# Shaping a nanobody against RutD

A phenylalanine on a helix of the putative aminoacrylate hydrolase RutD offers its aromatic ring to a nanobody, amid a mix of oily and acidic side chains. What should a binder place against such a surface? Every structure and outcome here is computed, with no binding measurement behind it.

The target: MPKVDVRDIEINYHEEGTGFPLVLIHGLSGDQAGWVLVMPEFSKHYRTIAPDVRGHGDSGKPDMPYSIQQFSADLFALFQKLEIRQAHLLGFSMGAAIAQQFVLDHPERVKSLILVSTFSHTDIHLHKAFIRLRKSLDRGGYSTFFDEMVKLAFNPDFVTANTHFMEEVKAMGIKINSPTAIAHATEACMKFNVKNRISQISVPTLIISGREDTFTPLAISEQIHQSIHSSQWKILEGVGHNIYIAKARRPCTGRPGIPGTSIGVCPLSTSI

The starting nanobody: EVQLVESGGGLVQAGGSLRLSCVASGINANIFFRAWYRQPPGNERDWVATIVGVITTYADSVKGRFTVSRDNAKNTLYLQMNSLEPEDTATYYCWDARKRIWGQGTLVTVSS

The predicted pose of the binder on its target:
Amino acid sequence: MPKVDVRDIEINYHEEGTGFPLVLIHGLSGDQAGWVLVMPEFSKHYRTIAPDVRGHGDSGKPDMPYSIQQFSADLFALFQKLEIRQAHLLGFSMGAAIAQQFVLDHPERVKSLILVSTFSHTDIHLHKAFIRLRKSLDRGGYSTFFDEMVKLAFNPDFVTANTHFMEEVKAMGIKINSPTAIAHATEACMKFNVKNRISQISVPTLIISGREDTFTPLAISEQIHQSIHSSQWKILEGVGHNIYIAKARRPCTGRPGIPGTSIGVCPLSTSI
Amino acid sequence: EVQLVESGGGLVQAGGSLRLSCVASGINANIFFRAWYRQPPGNERDWVATIVGVITTYADSVKGRFTVSRDNAKNTLYLQMNSLEPEDTATYYCWDARKRIWGQGTLVTVSS
């Protein structure tokens, strides 16, 4: 499996396709495999790269404080090692926070920015949600963390209709995730704040939100959209927080997409 | 330590059907991120279909003709291929997205 050294750890990544670079950044407790449903379509048009964030997947998981700034620095080291001069960035949730930090620190490295189910800082509402997640790790490790995450990130109707799928995702997460590393990553999300810098983002930006997202609600994305002058905002009906899985459908007319591709991000009320 | 073995390829006439199997073996073989790819003669490997739990997606060229499914008890991924066309001629590969491993491939030849 391809890995690169980034200062103190190895970063694992999946790469598929050729052409202009597209980097996909997963959310809290995810990894590169979460992109499997969209990777084939993106890789038709882009050199598509999906890293495992520090503390996640098959990347290094040091037992020390994490930060979104550190995750962004890891991504910059990955750009250097893979000789990526510039890329499109797509980030989901925590991954979108990483993408925001990255473009603020390295604006010349970003061609366009796609922010899915995101936040620019942890307000009182989001802080309470992250506190619940953080405490759940102390109560029962990743198993309890997953149960709390499902309440925040998934539509209850989807969970009820897909119990076996949810059990499989949970079992895999228990095998893959370090409760200690996920605790550090959760704390990194809690400390993230670029609220006062977000207006400096001048690259073409697409913001994608689920209308039923109770973890990062529309009000958060609205503030980000109003602050980023160069942004477009797409609200997806019938979906909650977990919307990074999309299938192209003809009825998704008028949807924004990645520049230079015929593929748009189309809502599914399902998630991985 | 995980291995993927494809089977079920062969020669078939246009309009015919084949069912491919991919058996996973080894410790931790119970991985549910699976896909089918194919490599036409002299060409690059193309994506065919993906399954994640019960969620399936297909390349446009095979939608409505191909169906992916799995049997977790047997650690087996299936690709049912119907209404085969000469353009479907390729070596078909099973892929595990989590382990990022390929099978050896099975050749499908569709004659006109």

Numbering is sequential along each chain, not by an antibody scheme. Replacements are always in the binder, and each candidate faces the incumbent, the best design so far.

## 1. p.Phe32Leu

Phe32 in the binder's CDR1 loop rests against target Phe165, Glu168, Val169 and Met172. What happens with leucine there?

Prediction: The candidate ranks better and becomes the incumbent. Leu32 keeps those partners except Val169, and binder Ile55 reaches target Ile245. A smaller hydrophobe may settle more comfortably against this helix.

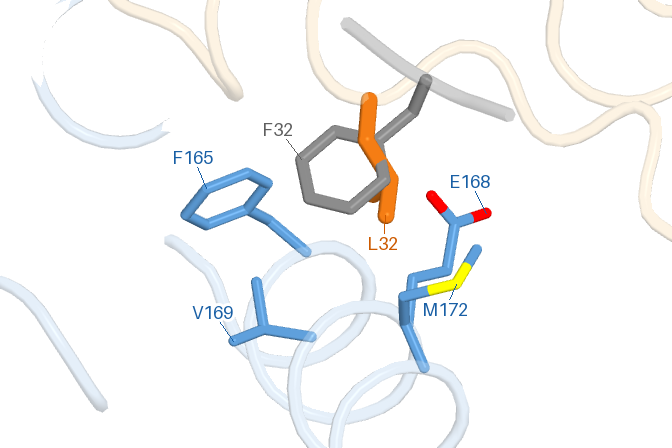
The p.Phe32Leu site, old side chain gray and new orange, with target Phe165, Glu168, Val169 and Met172 in blue. Each close-up shows one of several predicted models, with close polar atoms joined by dashes; the discussion ignores those that don't recur across predictions.

## 2. p.Thr50Met

Thr50 in CDR2 touches target Leu37. How does a longer, oilier methionine fare?

Prediction: It ranks far worse. Met50 spreads over target Val36, Leu37 and Pro40, while binder Ile55 loses target Ile245. The added bulk may displace neighboring packing.

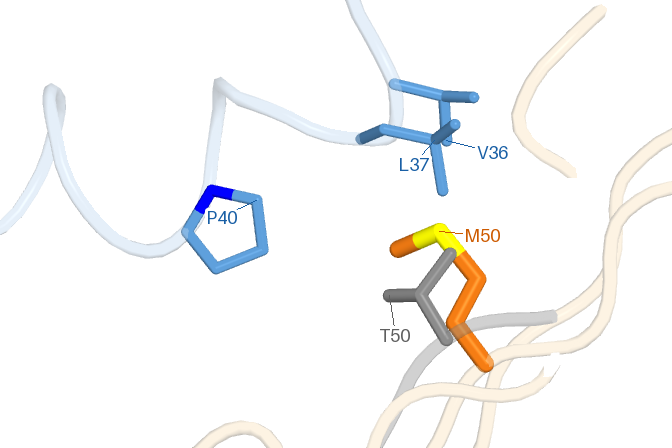
The p.Thr50Met site with target Val36, Leu37 and Pro40.

## 3. p.Ala97Ser

Ala97 in CDR3 sits against target Val36. What does adding a hydroxyl do?

Prediction: The calculation disfavors it. Ser97 retains that contact, and its backbone hydrogen-bonds to target Gln32, but burying the hydroxyl may cost more than it returns.

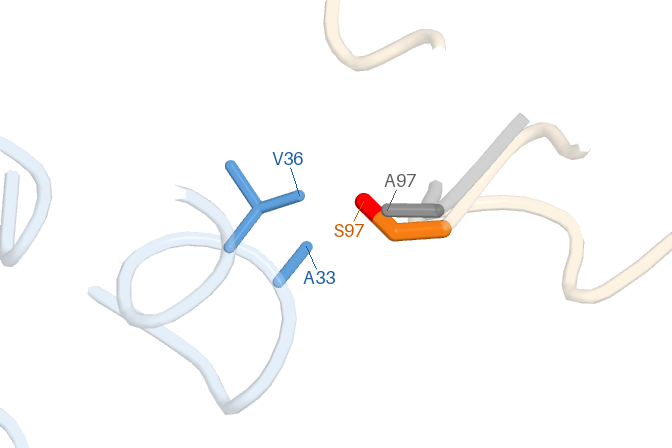
The p.Ala97Ser site with target Ala33 and Val36.

## 4. p.Gly53Leu

Gly53 in CDR2 only grazes target Phe165. What if it gains a leucine side chain?

Prediction: Reduced affinity is expected. Leu53 meets target Phe165 and Val169, but binder Val52 loses its contact with that phenylalanine. The loop may need glycine's smallness or backbone freedom.

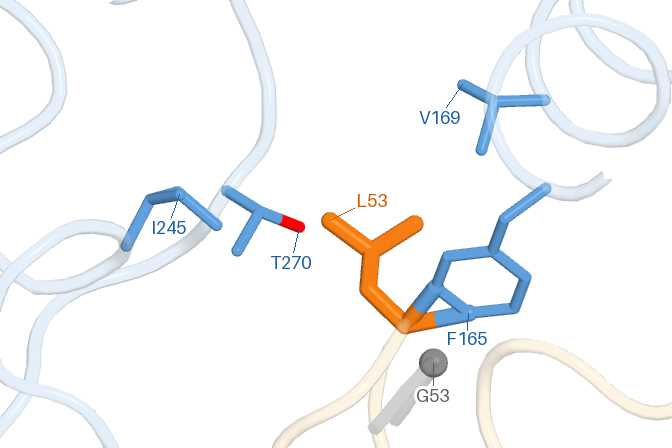
The p.Gly53Leu site with target Phe165, Val169 and Ile245.

## 5. p.Arg100Phe

Arg100 in CDR3 lies against target Met1 and His14, hydrogen-bonding to the histidine. How does an aromatic ring compare?

Prediction: This candidate ranks worse. Phe100 touches both and adds target Gln32, but its side chain cannot make the hydrogen bond, a plausible cause.

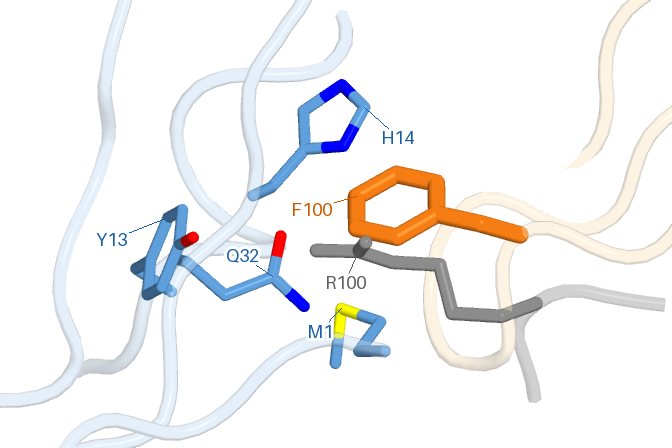
The p.Arg100Phe site with target Met1, His14 and Gln32.

## 6. p.Arg98Asn

Arg98 in CDR3 forms a salt bridge with target Asp31 and leans on Ile176. What follows from a short, neutral amide?

Prediction: Asparagine is disfavored. It gives up both partners for target Met172. Although binder Arg100 gains a salt bridge to target Asp52, that apparently cannot replace the charge and reach lost at 98.

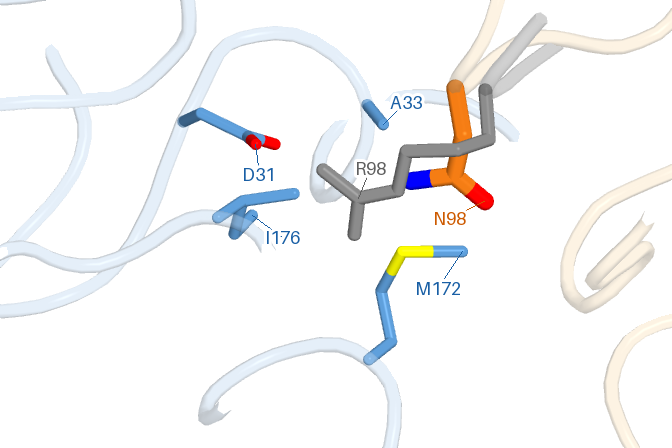
The p.Arg98Asn site with target Asp31, Met172 and Ile176.

## 7. p.Arg100Gln

Binder Arg100 still contacts target Met1 and hydrogen-bonds to His14. What about glutamine?

Prediction: The calculation favors it, giving a new incumbent. Gln100 preserves those interactions, touches target Gln32, and hydrogen-bonds to Asn12 and the Tyr13 backbone. Unlike phenylalanine, an amide both donates and accepts hydrogen bonds, which likely suits this target strand.

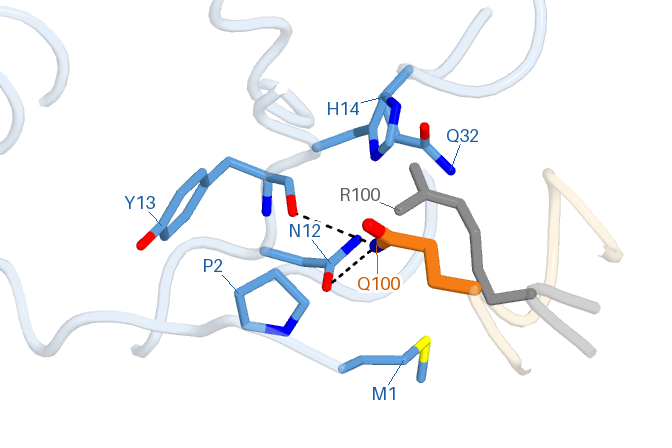
The p.Arg100Gln site with target Asn12, Tyr13, His14 and Gln32.

## 8. p.Ile55Ser + p.Arg98Leu

Ile55 in CDR2 contacts target Leu37, while binder Arg98 pairs with target Asp31 and touches Ala33 and Ile176. What if the first turns polar and the second oily?

Prediction: The pair ranks far worse, and the model cannot place the nanobody reliably. Loss of hydrophobic packing, of the salt bridge, or of both could be responsible.

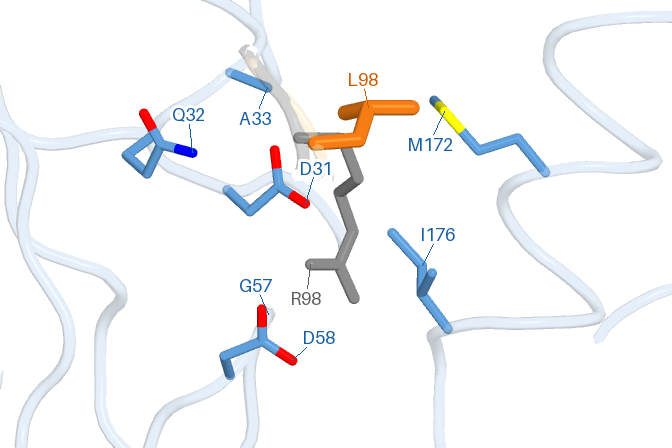
The p.Arg98Leu site, with the variant laid onto the earlier design's pose, near target Asp31, Ala33 and Ile176.

## 9. p.Thr50Ser + p.Val52Pro

In CDR2, Thr50 touches target Val36 and Leu37, and Val52 touches target Leu37 and Phe165. How do serine and proline do together?

Prediction: They are strongly disfavored. Ser50 trades its packing for a hydrogen bond to the target Val36 backbone, and Pro52 keeps only Leu37, which binder Ile55 loses. Thinner packing or a constrained loop may explain it, but the replacements cannot be judged separately.

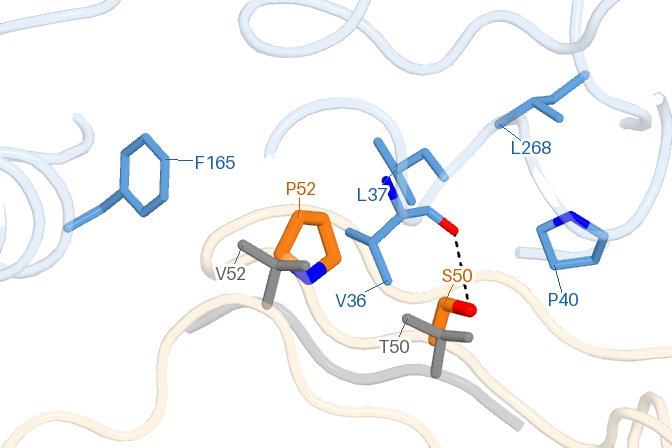
The p.Thr50Ser + p.Val52Pro sites with target Val36, Leu37 and Phe165.

## 10. p.Asn30Ser + p.Thr57Val

Asn30 in CDR1 skims target Glu168, Met172 and Lys175, and Thr57 in CDR2 brushes target Leu37. What comes of shortening one and making the other nonpolar?

Prediction: The ranking is essentially unchanged, and the incumbent stays. Ser30 grazes target Met172 and Val57 grazes target Leu37, suggesting that both positions are peripheral.

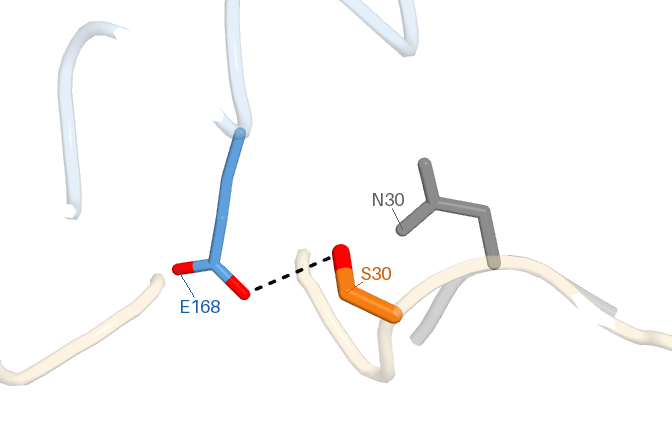
The p.Asn30Ser site, with the old binder laid onto the new pose, near target Glu168.

## 11. p.Ala97Leu

Binder Ala97 touches target Val36, and its backbone now hydrogen-bonds to target Gln32. What does a larger hydrophobe do?

Prediction: Leucine is expected to reduce affinity greatly. The Val36 contact survives but the hydrogen bond goes, perhaps because bulk pushes the backbone away.

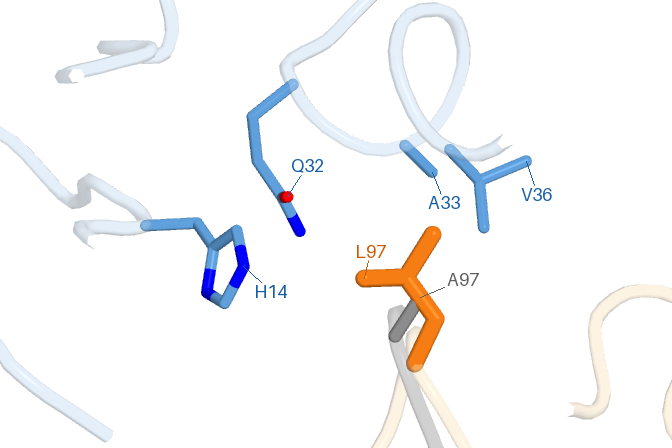
The p.Ala97Leu site with target His14, Gln32 and Val36.

## 12. p.Phe33Asn + p.Arg98Met

Phe33 in CDR1 covers target Ala33, Val36 and Met172, and binder Arg98 bridges to target Asp31. Where do asparagine and methionine leave the design?

Prediction: It ranks far worse. Asn33 holds only target Val36, while Met98 maintains packing against target Ala33 and Ile176 without the salt bridge. Either loss could contribute.

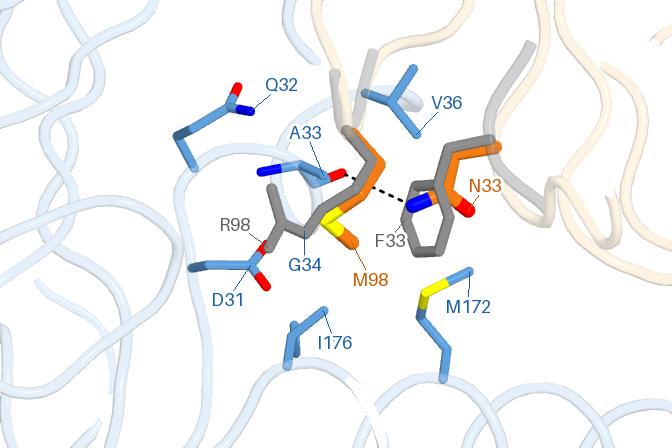
The p.Phe33Asn + p.Arg98Met sites with target Asp31, Ala33, Val36 and Ile176.

## 13. p.Arg34Met + p.Val54Ile

Neither Arg34 in CDR1 nor Val54 in CDR2 touches the target consistently. What happens when one loses its charge and the other grows by a carbon?

Prediction: Enhanced affinity is expected, and both replacements enter the incumbent. Ile54 reaches target Asn162 and Phe165, while Met34 has no lasting contact. The new packing is a plausible reason, though an indirect effect of Met34 cannot be excluded.

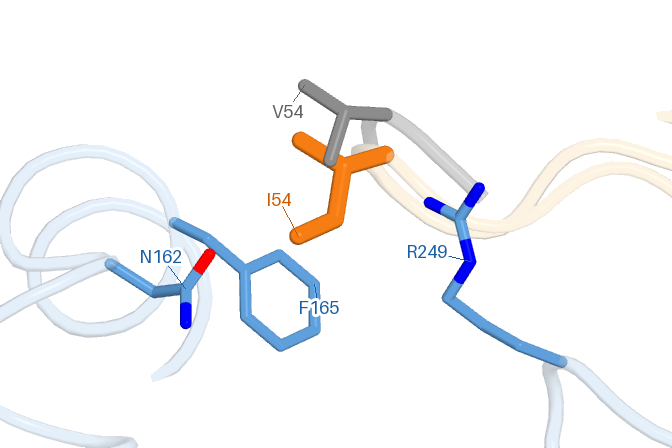
The p.Val54Ile site with target Asn162, Phe165 and Arg249.

## 14. p.Phe33Leu

In this incumbent, binder Phe33 rests only on target Ala33. How does leucine compare with the ring?

Prediction: The two rank about equally, so phenylalanine stays. Leu33 makes the same contact, suggesting that aromaticity is dispensable.

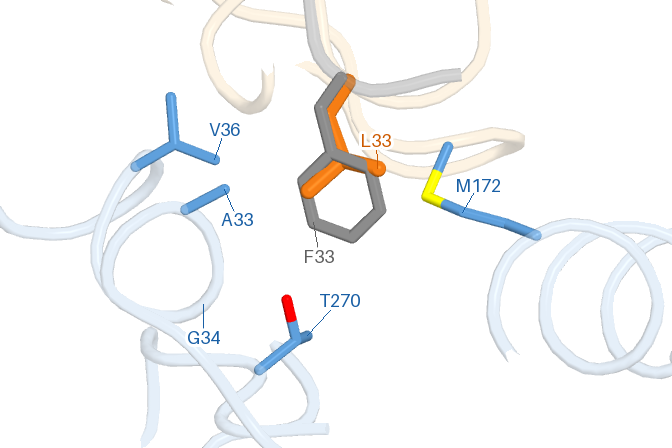
The p.Phe33Leu site with target Ala33, Val36 and Met172.

## 15. p.Phe33Met

What if flexible methionine takes the place of binder Phe33 against target Ala33?

Prediction: The calculation has no clear preference, and the incumbent remains. Met33 preserves the contact, so exact shape seems to matter little.

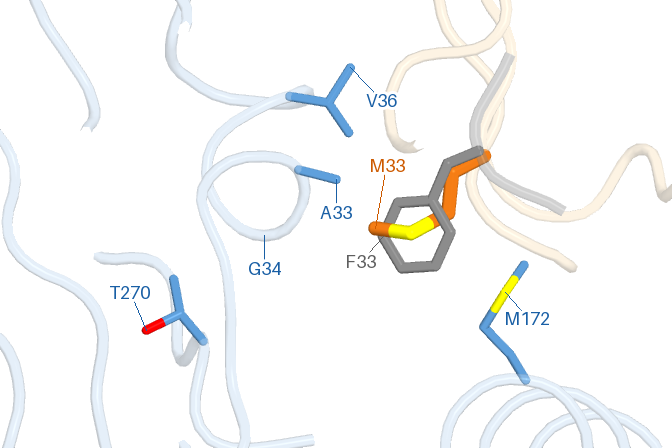
The p.Phe33Met site with target Ala33, Val36 and Met172.

## 16. p.Ala97Gln

Binder Ala97 still meets target Val36 and bonds through its backbone to target Gln32. What does a long amide bring?

Prediction: Glutamine ranks worse. It keeps both interactions, adds a side-chain hydrogen bond to Gln32 and touches target Ala33. Meanwhile, binder Gln100 shifts a hydrogen bond from target His14 to Asn12. With serine and leucine also disfavored, space at 97 is probably tight.

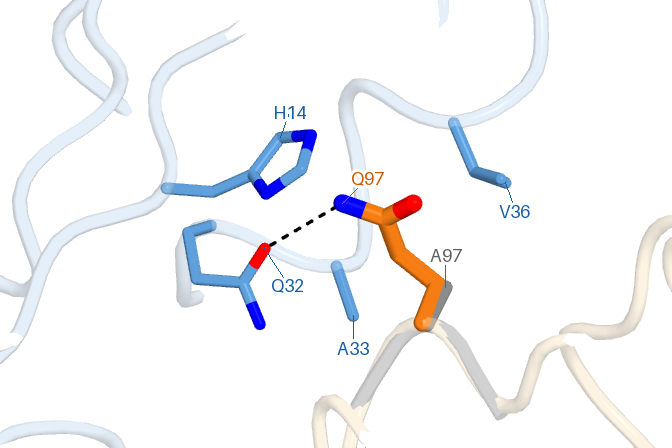
The p.Ala97Gln site with target His14, Gln32, Ala33 and Val36.

## 17. p.Phe33Tyr

Binder Phe33 presents a plain ring to target Ala33. What changes when that ring carries a hydroxyl?

Prediction: The ranking holds about level, and the incumbent is kept. Tyr33 has the same partner and gains no hydrogen bond to the target.

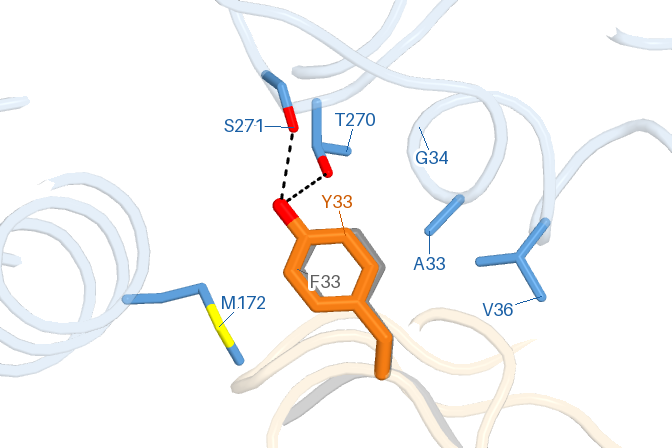
The p.Phe33Tyr site with target Ala33, Met172, Thr270 and Ser271.

## What this target wants

The best design is candidate 13, carrying p.Phe32Leu + p.Arg34Met + p.Val54Ile + p.Arg100Gln. It ranks far better than the start, and its interface is predicted with confidence.

The final nanobody: EVQLVESGGGLVQAGGSLRLSCVASGINANILFMAWYRQPPGNERDWVATIVGIITTYADSVKGRFTVSRDNAKNTLYLQMNSLEPEDTATYYCWDARKQIWGQGTLVTVSS

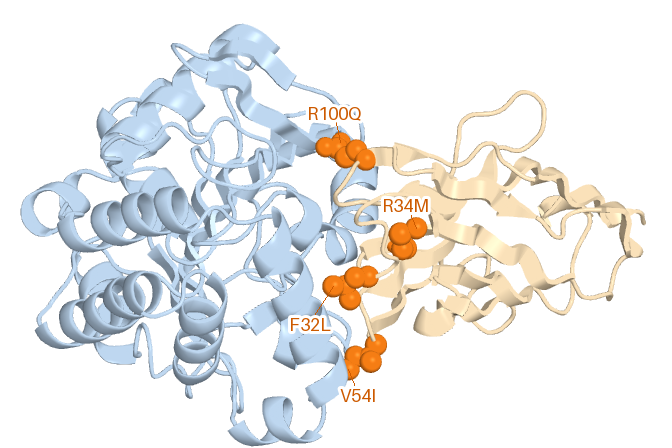
The final complex, target pale blue and binder pale orange, with side chains that differ from the start as orange spheres.

The predictions favor moderately sized, largely nonpolar side chains against the target's helices. Binder Leu32 and Ile54 meet target Phe165, while binder Thr50, Val52 and Ile55 gather around target Leu37. Binder position 33 accepts phenylalanine, leucine, methionine or tyrosine.

In CDR3, they favor small Ala97 against target Val36, positive Arg98 reaching target Asp31, and Gln100 hydrogen-bonding to target Tyr13 and His14. Other modelled contacts go untested: binder Tyr37 with target Glu16, Trp47 with target Pro40, Trp95 with target His14, and Arg70 and Asn72 with target Glu168.

The calculation argues against added bulk at binder positions 50, 53 and 97, and against phenylalanine at 100. Every candidate lacking Arg98 is also disfavored, though only asparagine is tested alone. Extra contacts are not enough: several larger side chains touch more of the target and still rank worse.